Client: This site poses a mixed chemical problem. Greasy side chains on the target's helices sit among positive and negative ones, so a binder has to bury oily surface without stranding a charge or setting it against its like. The target is a tetracyclin repressor-like C-terminal domain-containing protein from Mycobacteriaceae, and the binder is an 81-residue helical minibinder.

Target sequence: MPHLEVHRHFRDKTELVQTVIDRELTGVLDSSQYAADAILSWDGLDTWVSRVVDAQPGDGDRFACPLATLATELENSPEYRPALSAAFRTWEGHLAAGLRRIQERGELDPDANPDRLAASLLAALQGGYFLASVHGRIEIIRDVLDDAVAALRRYQV

Starting binder: MDKAELERILEELSEFIRATEDRELNEQWDAARRFYRENRDDPAILAIFKVVFRAYARRTGVDDSERFRRLYREFEEAVDA

Here is the predicted structure of the unmutated complex.
């Protein structure tokens, strides 16, 4: 007899959680708000910051990055750490590719490390989300990102 | 917070998820509810509910619905209690 089940079937909870992590990563990478495709120049980096800030919810709302929410909520479930780590490394990689494009144009110090700088930029973004949520002050995200970009500009050529 | 209250909230939210007609979202939602019934205190599944709500609200811009906004707030209170 033919089997009539045609919908996605998750084998177990681990597969479901990993699929949700991957979906949220894809959403981050493909969103106009977070996509690193604007990072083609130093002006493009400023554009990326503006997009991230403008994507935030209205005034007074709790802000949360979906991947950061998953990482926080799953911190006591170490079986998901590999998937979460891979997701954040992928996001860092997209930011690094953006900074590498600036470097390839001769506009970033050829001795700078785009991977390290991208990790620093993402860390600043995540810290900004966290503190903005804790304090209920959305402007913290802008302030933190502005300072992170200013630090990156010391490598500007 | 009251787990029976969370179950009622999840049932009402399922109406909104079904209305999206987003196959992938509905499959993830239905699986999360199934695993939730197997272990009602599972923090991984509660995290998925929280993330799915935020993704739905952000992607659809459906926050025009007073019913949805009220239900989402009740959900957050039930999960974070």
């Amino acid at each position: 007899m033919p089997h009539l089940e045609v919908h996605r079937h998750f084998r177990d909870k681990t597969e479901l959680v990993q699929t949700v992590i991957d979906r949220e990563l894809t959403g981050v990478l493909d969103s106009s708000q977070y996509a690193a495709d604007a990072i083609l120049s130093w002006d493009g980096l400023d554009t990326w910051v503006s997009r991230v800030v403008d994507a935030q919810p209205g005034d007074g709302d709790r802000f949360a990055c979906p991947l950061a929410t998953l990482a926080t909520e799953l911190e006591n479930s170490p079986e998901y750490r590999p998937a979460l780590s891979a997701a954040f490394r992928t996001w860092e990689g997209h930011l690094a590719a953006g900074l590498r494009r600036i470097q390839e144009r001769g506009e970033l110090d050829p001795d700078a490390n785009p991977d390290r700088l991208a990790a620093s930029l993402l860390a600043a973004l995540q810290g900004g989300y966290f503190l903005a949520s804790v304090h209920g002050r959305i402007e913290i995200i802008r302030d933190v990102l502005d300072d992170a970009v200013a630090a990156l500009r010391r490598y500007q050529v | 917070m009251d787990k029976a209250e969370l179950e009622r909230i999840l049932e009402e939210l399922s109406e909104f998820i079904r209305a999206t007609e987003d196959r992938e979202l509905n499959e993830q939602w239905d699986a999360a509810r199934r695993f939730y019934r197997e272990n009602r205190d599972d923090p991984a599944i509660l995290a998925i509910f929280k993330v799915v709500f935020r993704a739905y609200a952000r992607r659809t811009g459906v926050d025009d619905s007073e019913r949805f906004r009220r239900l989402y707030r009740e959900f957050e209170e039930a999960v974070d209690a």

What do the outcomes rest on?

Consultant: Computation, not measurement: a model predicts each complex, and each swap is judged by comparing the interface scores of those predictions. Whether any of these designs really binds is unknown. The starting binder is the first current lead.

Client: Step one is Phe35→Ile, in the binder's helix 2. What happens?

Consultant: Predicted affinity is essentially unchanged, so Phe35 stays. Both side chains touch target Phe10, Asp12, Lys13 and Leu16. The pose shifts, though: binder Gln28 loses Phe10 and Leu16, and binder Asp22 loses its salt bridge with target Arg23, while binder Ala32 gains Leu16. Probably either greasy side chain can fill this spot.

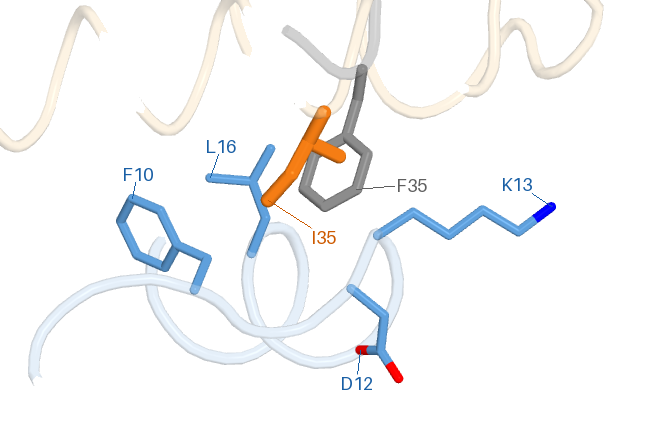
Close-up of Phe35→Ile with target Phe10, Asp12, Lys13 and Leu16; the old side chain is gray, the new one orange and the target's residues blue. Throughout, dashed lines are the polar contacts of just the one model drawn; only those that persist from model to model count as bonds in the text.

Client: Next, Gln28→Phe, also in helix 2.

Consultant: Predicted affinity rises, and Phe28 is carried forward. Gln28 touches target Phe10 and Leu16; Phe28 keeps Phe10, leaves Leu16, and reaches Thr19, Val20 and Arg23. The binder's Asp22 salt bridge with target Arg23 is lost, yet the balance is favorable, perhaps because a large aromatic ring suits this largely greasy patch better than a polar amide.

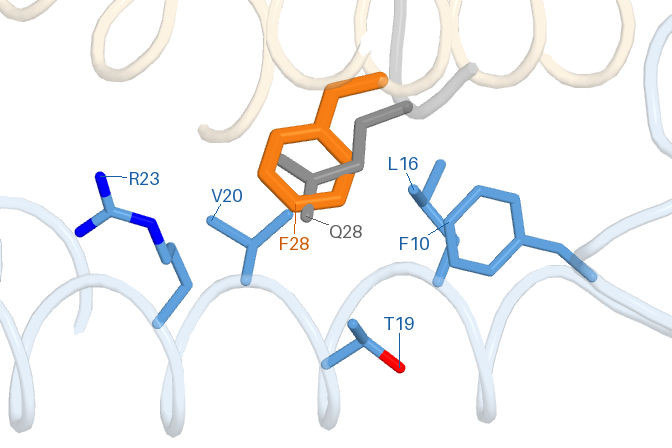
Close-up of Gln28→Phe with target Phe10, Leu16, Thr19, Val20 and Arg23.

Client: Now three swaps together in helix 3: Lys50→His + Phe53→Asp + Arg54→His.

Consultant: The combination is predicted to destabilize the complex severely, and the current lead stands. In that lead, Lys50 forms a salt bridge with target Glu73, Arg54 hydrogen-bonds to target Thr69, and Phe53 has no steady target contact. The variant's predicted pose is too uncertain to read new contacts from. Weakening the positive charge opposite Glu73 may contribute, but the three swaps can't be separated.

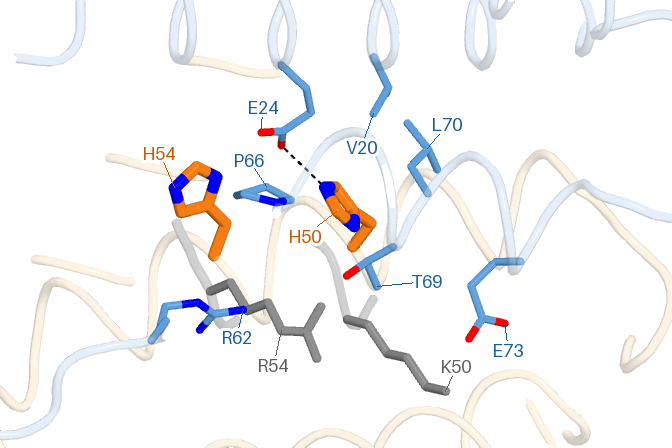
Close-up of Lys50→His and Arg54→His with target Val20, Glu24, Arg62, Pro66, Thr69, Leu70 and Glu73.

Client: Another trio: Glu27→Tyr + Arg34→Thr in helix 2, and Tyr72→Asp in helix 4.

Consultant: Predicted affinity falls, so none is kept. Glu27 only grazes target Phe10, whereas Tyr27 makes fuller contact with it, and binder Phe28 regains Leu16. Positions 34 and 72 have no steady target contact before or after. The contacts look slightly richer, so they don't explain the drop.

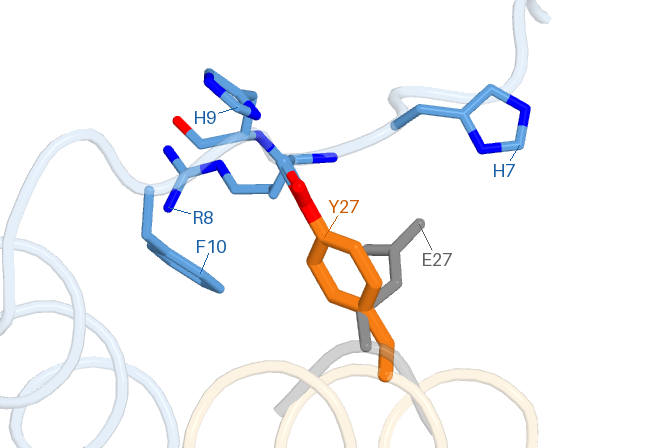
Close-up of Glu27→Tyr with target His7, Arg8, His9 and Phe10.

Client: Then a single swap in helix 3, Ala55→Met.

Consultant: This one is predicted to stabilize the complex, and Met55 joins Phe28 in the current lead. Ala55 has no steady target contact; Met55 lies against target Glu24. The likely reason is size: the longer side chain spans a gap that alanine leaves open.

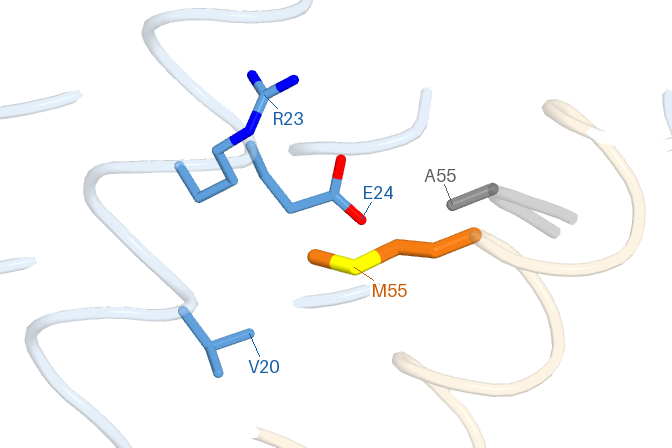
Close-up of Ala55→Met with target Val20, Arg23 and Glu24.

Client: What about more bulk in helix 2, with Ala32→Phe?

Consultant: Predicted affinity falls sharply, and Ala32 stays. Ala32 grazes target Leu16, and Phe32 does press more firmly on it. But the pose shifts: binder Ala31 loses Leu16, and binder Glu27 loses both its contact with target Arg8 and its hydrogen bond to that residue's backbone. The ring is probably too big for the space here.

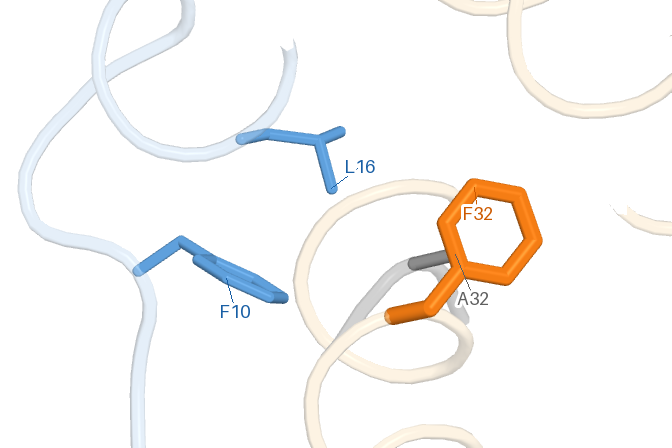
Close-up of Ala32→Phe with target Phe10 and Leu16, the old binder laid onto the new pose.

Client: Helix 3 again, three at once: Ile45→Val + Ala47→Gly + Lys50→Glu.

Consultant: The trio is predicted to destabilize the complex strongly, so all three are dropped. In the current lead, Ile45 touches target Lys13, Ala47 touches target Glu73, and Lys50 forms a salt bridge with that same Glu73. The new pose is again too uncertain to interpret. Placing Glu50 near Glu73 would set negative against negative, a plausible but unisolated cause.

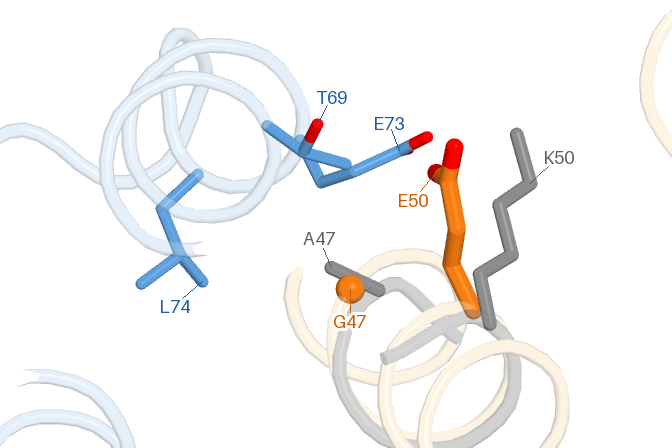
Close-up of Ala47→Gly and Lys50→Glu with target Thr69, Glu73 and Leu74, the variant laid onto the earlier design's pose.

Client: Arg34→Asn, alone, in helix 2?

Consultant: There is a large drop in predicted affinity, and Arg34 remains. Its side chain hydrogen-bonds to the backbone of target Phe10; Asn34 has no steady target contact, perhaps because it is too short. The pose also shifts, costing binder Glu24 its salt bridge with target Arg23. New contacts from binder Ile48, Val51 and Val52 don't compensate.

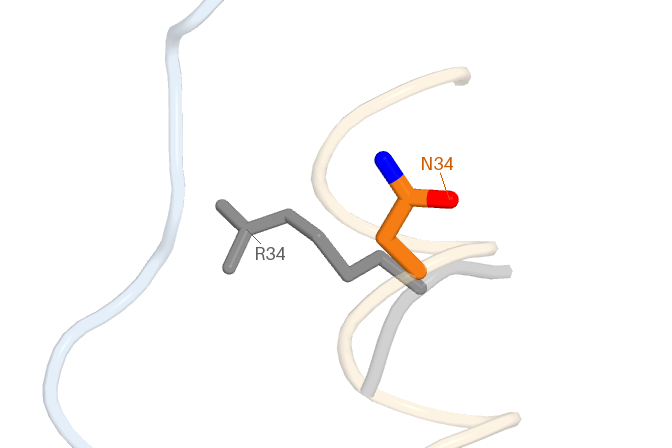
Close-up of Arg34→Asn, the old binder laid onto the new pose, with no target residue near enough to be drawn.

Client: The binder's own Glu24, in helix 2, becomes Asp: Glu24→Asp.

Consultant: Predicted affinity falls, so Glu24 is retained. Asp24 keeps the salt bridge with target Arg23 but loses the broader contact alongside it, and the pose moves. Charge is preserved, so the shorter side chain is the likelier problem.

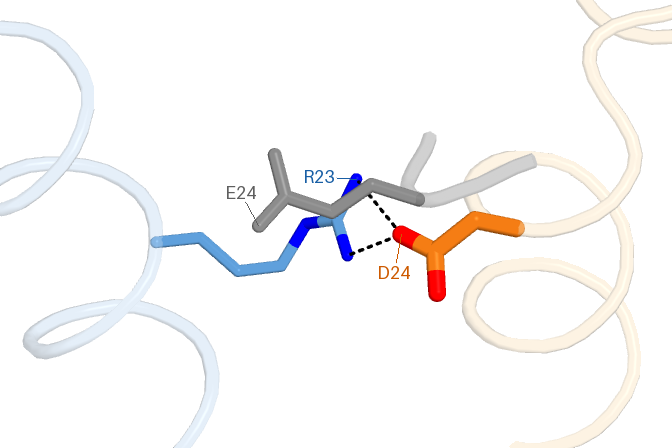
Close-up of Glu24→Asp with target Arg23, the old binder laid onto the new pose.

Client: Three regions now: Phe28→Tyr in helix 2, Arg59→Glu in helix 3, Asp63→Ser in a loop.

Consultant: Together they are predicted to destabilize the complex, and the current lead is unchanged. Tyr28 keeps all of Phe28's contacts and adds target Leu16. Arg59 sits near target Arg23, like charge by like charge, while Glu59 has no steady contact. Ser63 just brushes target Phe63. Binder Arg58 loses target Pro66, but that alone is thin evidence, and the result stays largely unexplained.

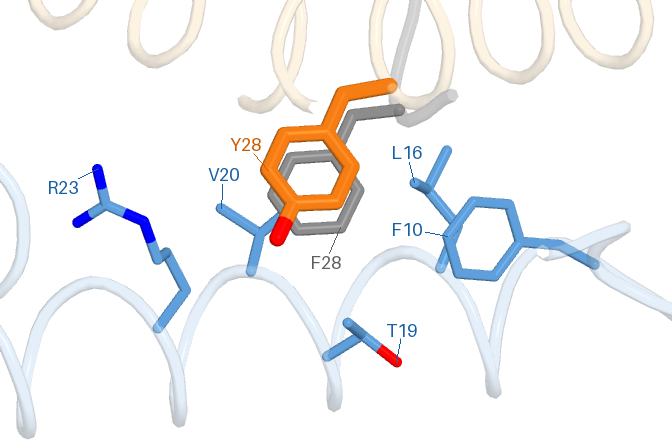
Close-up of Phe28→Tyr with target Phe10, Leu16, Thr19, Val20 and Arg23.

Client: And Arg23→Leu + Arg34→Met in helix 2, with Met55→Tyr in helix 3?

Consultant: Predicted affinity falls, and all three are set aside. Binder Arg23 and Arg34 hydrogen-bond to the backbones of target Val6 and Phe10; Leu23 and Met34 have no steady target contact. Tyr55 trades target Glu24 for Pro66. Greasy side chains can't replace those hydrogen bonds, which may explain part of the loss, though no single swap can be blamed.

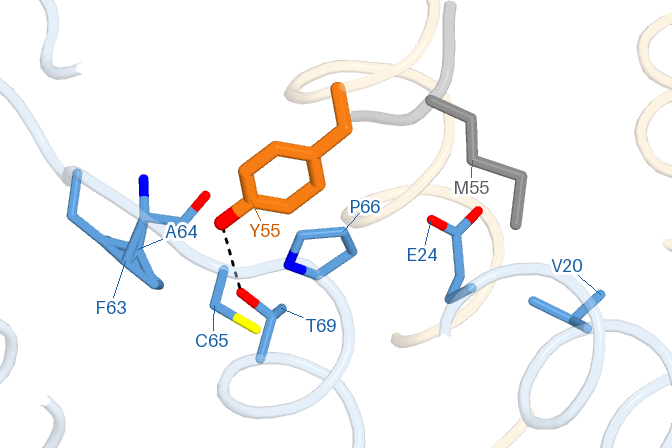
Close-up of Met55→Tyr with target Val20, Glu24, Phe63, Ala64, Cys65, Pro66 and Thr69.

Client: A small loop change: Asp64→Glu.

Consultant: It, too, is predicted to destabilize the complex, so Asp64 stays. Neither residue has a steady target contact. Elsewhere the pose shifts, and binder Glu27 loses its contact with target Arg8 and its hydrogen bond to the backbone there. Why so mild a swap would do this, the contacts don't say.

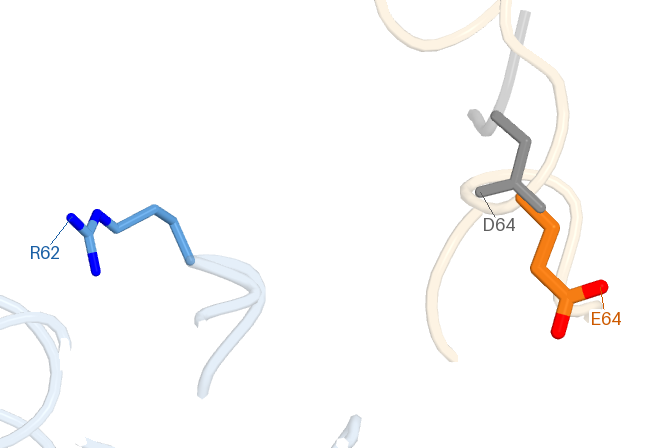
Close-up of Asp64→Glu with target Arg62.

Client: Back to binder position 24, this time with the charge reversed: Glu24→Arg.

Consultant: Predicted affinity falls again, and Glu24 holds its place. Arg24 still touches target Arg23, but the salt bridge is gone and two positive charges now sit close together. Repulsion between them is the likely cause.

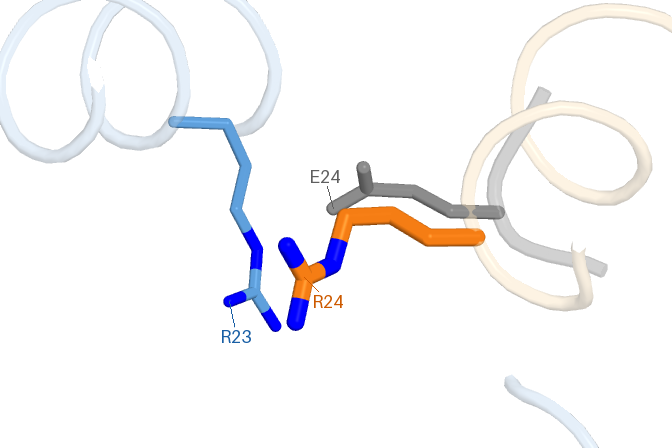
Close-up of Glu24→Arg with target Arg23.

Client: Glu27→Pro, in helix 2?

Consultant: The swap lowers predicted affinity, so Glu27 is kept. Both residues touch target His7 and Arg8, but Glu27's side chain also hydrogen-bonds to the backbone of Arg8. Proline's side chain can't form that bond, which probably counts against it.

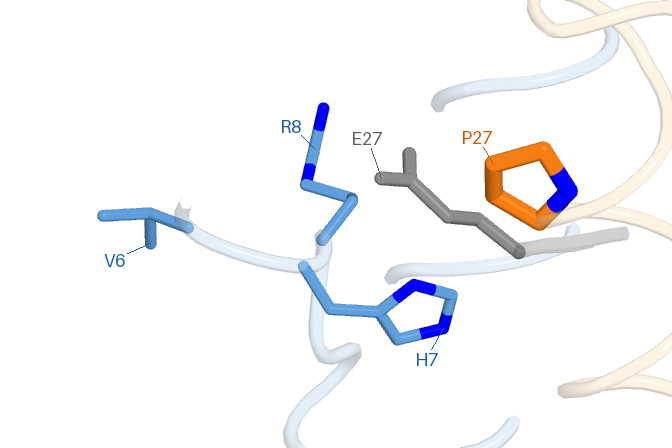
Close-up of Glu27→Pro with target Val6, His7 and Arg8.

Client: Ile45→Val + Arg59→Val in helix 3, plus Arg69→Ala in helix 4.

Consultant: Predicted affinity falls steeply, and none is adopted. Val45 still touches target Lys13. Binder Arg59 and Arg69 sit near target Arg23 and Arg62, so removing them relieves like-charge pairs, yet the complex fares far worse. Binder Glu24 and Arg58 lose contacts with target Arg23 and Pro66, but the size of the drop remains unexplained.

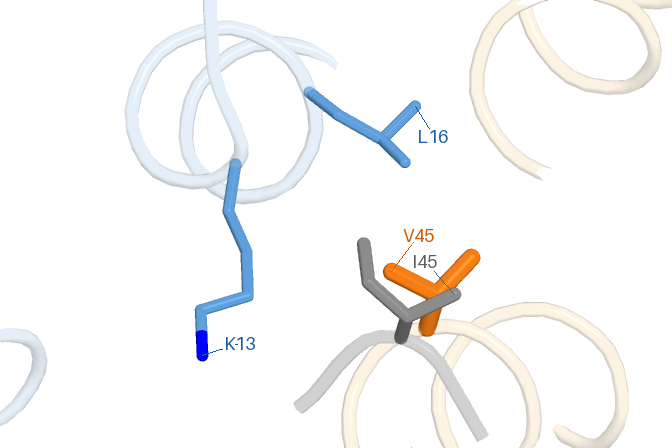
Close-up of Ile45→Val with target Lys13 and Leu16.

Client: Glu27→Arg + Arg34→Glu in helix 2, with Val51→Ala in helix 3?

Consultant: The set is predicted to stabilize the complex, and all three enter the current lead. Glu27's contacts with target His7 and Arg8 give way to Arg27 touching His9 and Phe10 and hydrogen-bonding to the backbone of His9. Glu34 loses Arg34's hydrogen bond and merely skims His7. Ala51 touches Val20, Glu24 and Leu70 more lightly than Val51 did, and binder Lys50 loses its salt bridge with Glu73. Arg27's new hydrogen bond may offset the one lost at position 34, but the swaps aren't tested apart.

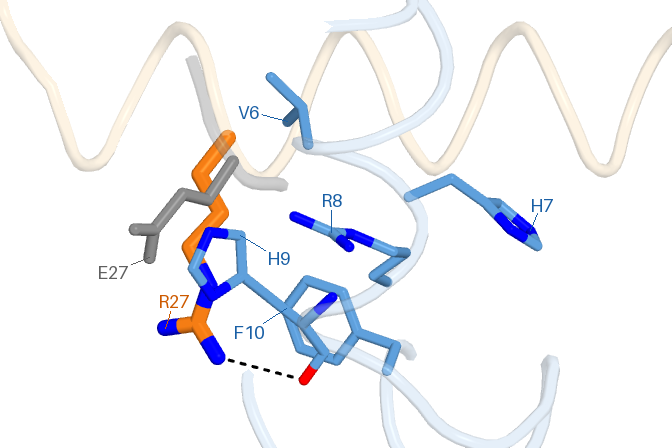
Close-up of Glu27→Arg with target Val6, His7, Arg8, His9 and Phe10.

Client: Where does that leave the design?

Consultant: This last lead is the best overall, with a predicted affinity far above the start. It carries Gln28→Phe, Ala55→Met, Glu27→Arg, Arg34→Glu and Val51→Ala.

Final binder: MDKAELERILEELSEFIRATEDRELNRFWDAAREFYRENRDDPAILAIFKAVFRMYARRTGVDDSERFRRLYREFEEAVDA

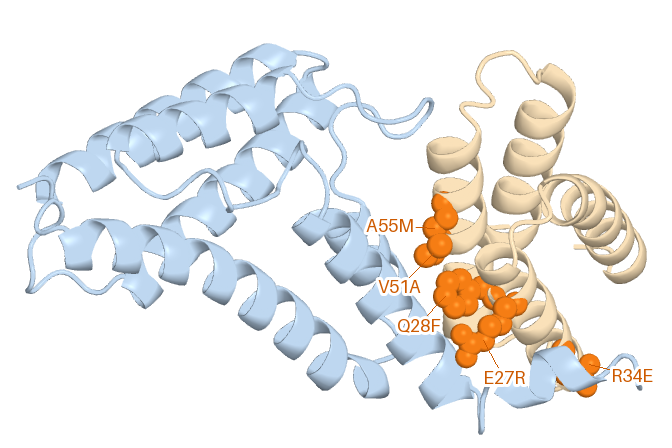
The whole final complex, target pale blue and binder pale orange, with the side chains that differ from the start as orange spheres.

Client: So what does this target want from a binder?

Consultant: The predictions favor a greasy core edged by well-matched charges. At binder position 28, a large aromatic serves target Phe10, Thr19 and Val20; Phe is supported on its own, while Tyr appears only in a losing combination. Position 35 accepts Phe or Ile. Position 55 favors the long, flexible Met over Ala, and position 32 should stay small.

For charge, position 24 favors Glu opposite target Arg23: Asp and Arg each do worse alone. Position 50 probably wants Lys near target Glu73, since His and Glu both appear in badly losing groups. In the final design, binder Arg54 and Arg58 also form salt bridges, with target Glu73 and Glu24.

Positions 27 and 34 are best considered together. Arg27 with Glu34 does well alongside Ala51, but Asn34 fails while Glu27 is present, and Pro27 fails beside Arg34. What to avoid is bulk at position 32, like charge at position 24, and the assumption that a residue without target contact is free to change: Asp64→Glu argues otherwise.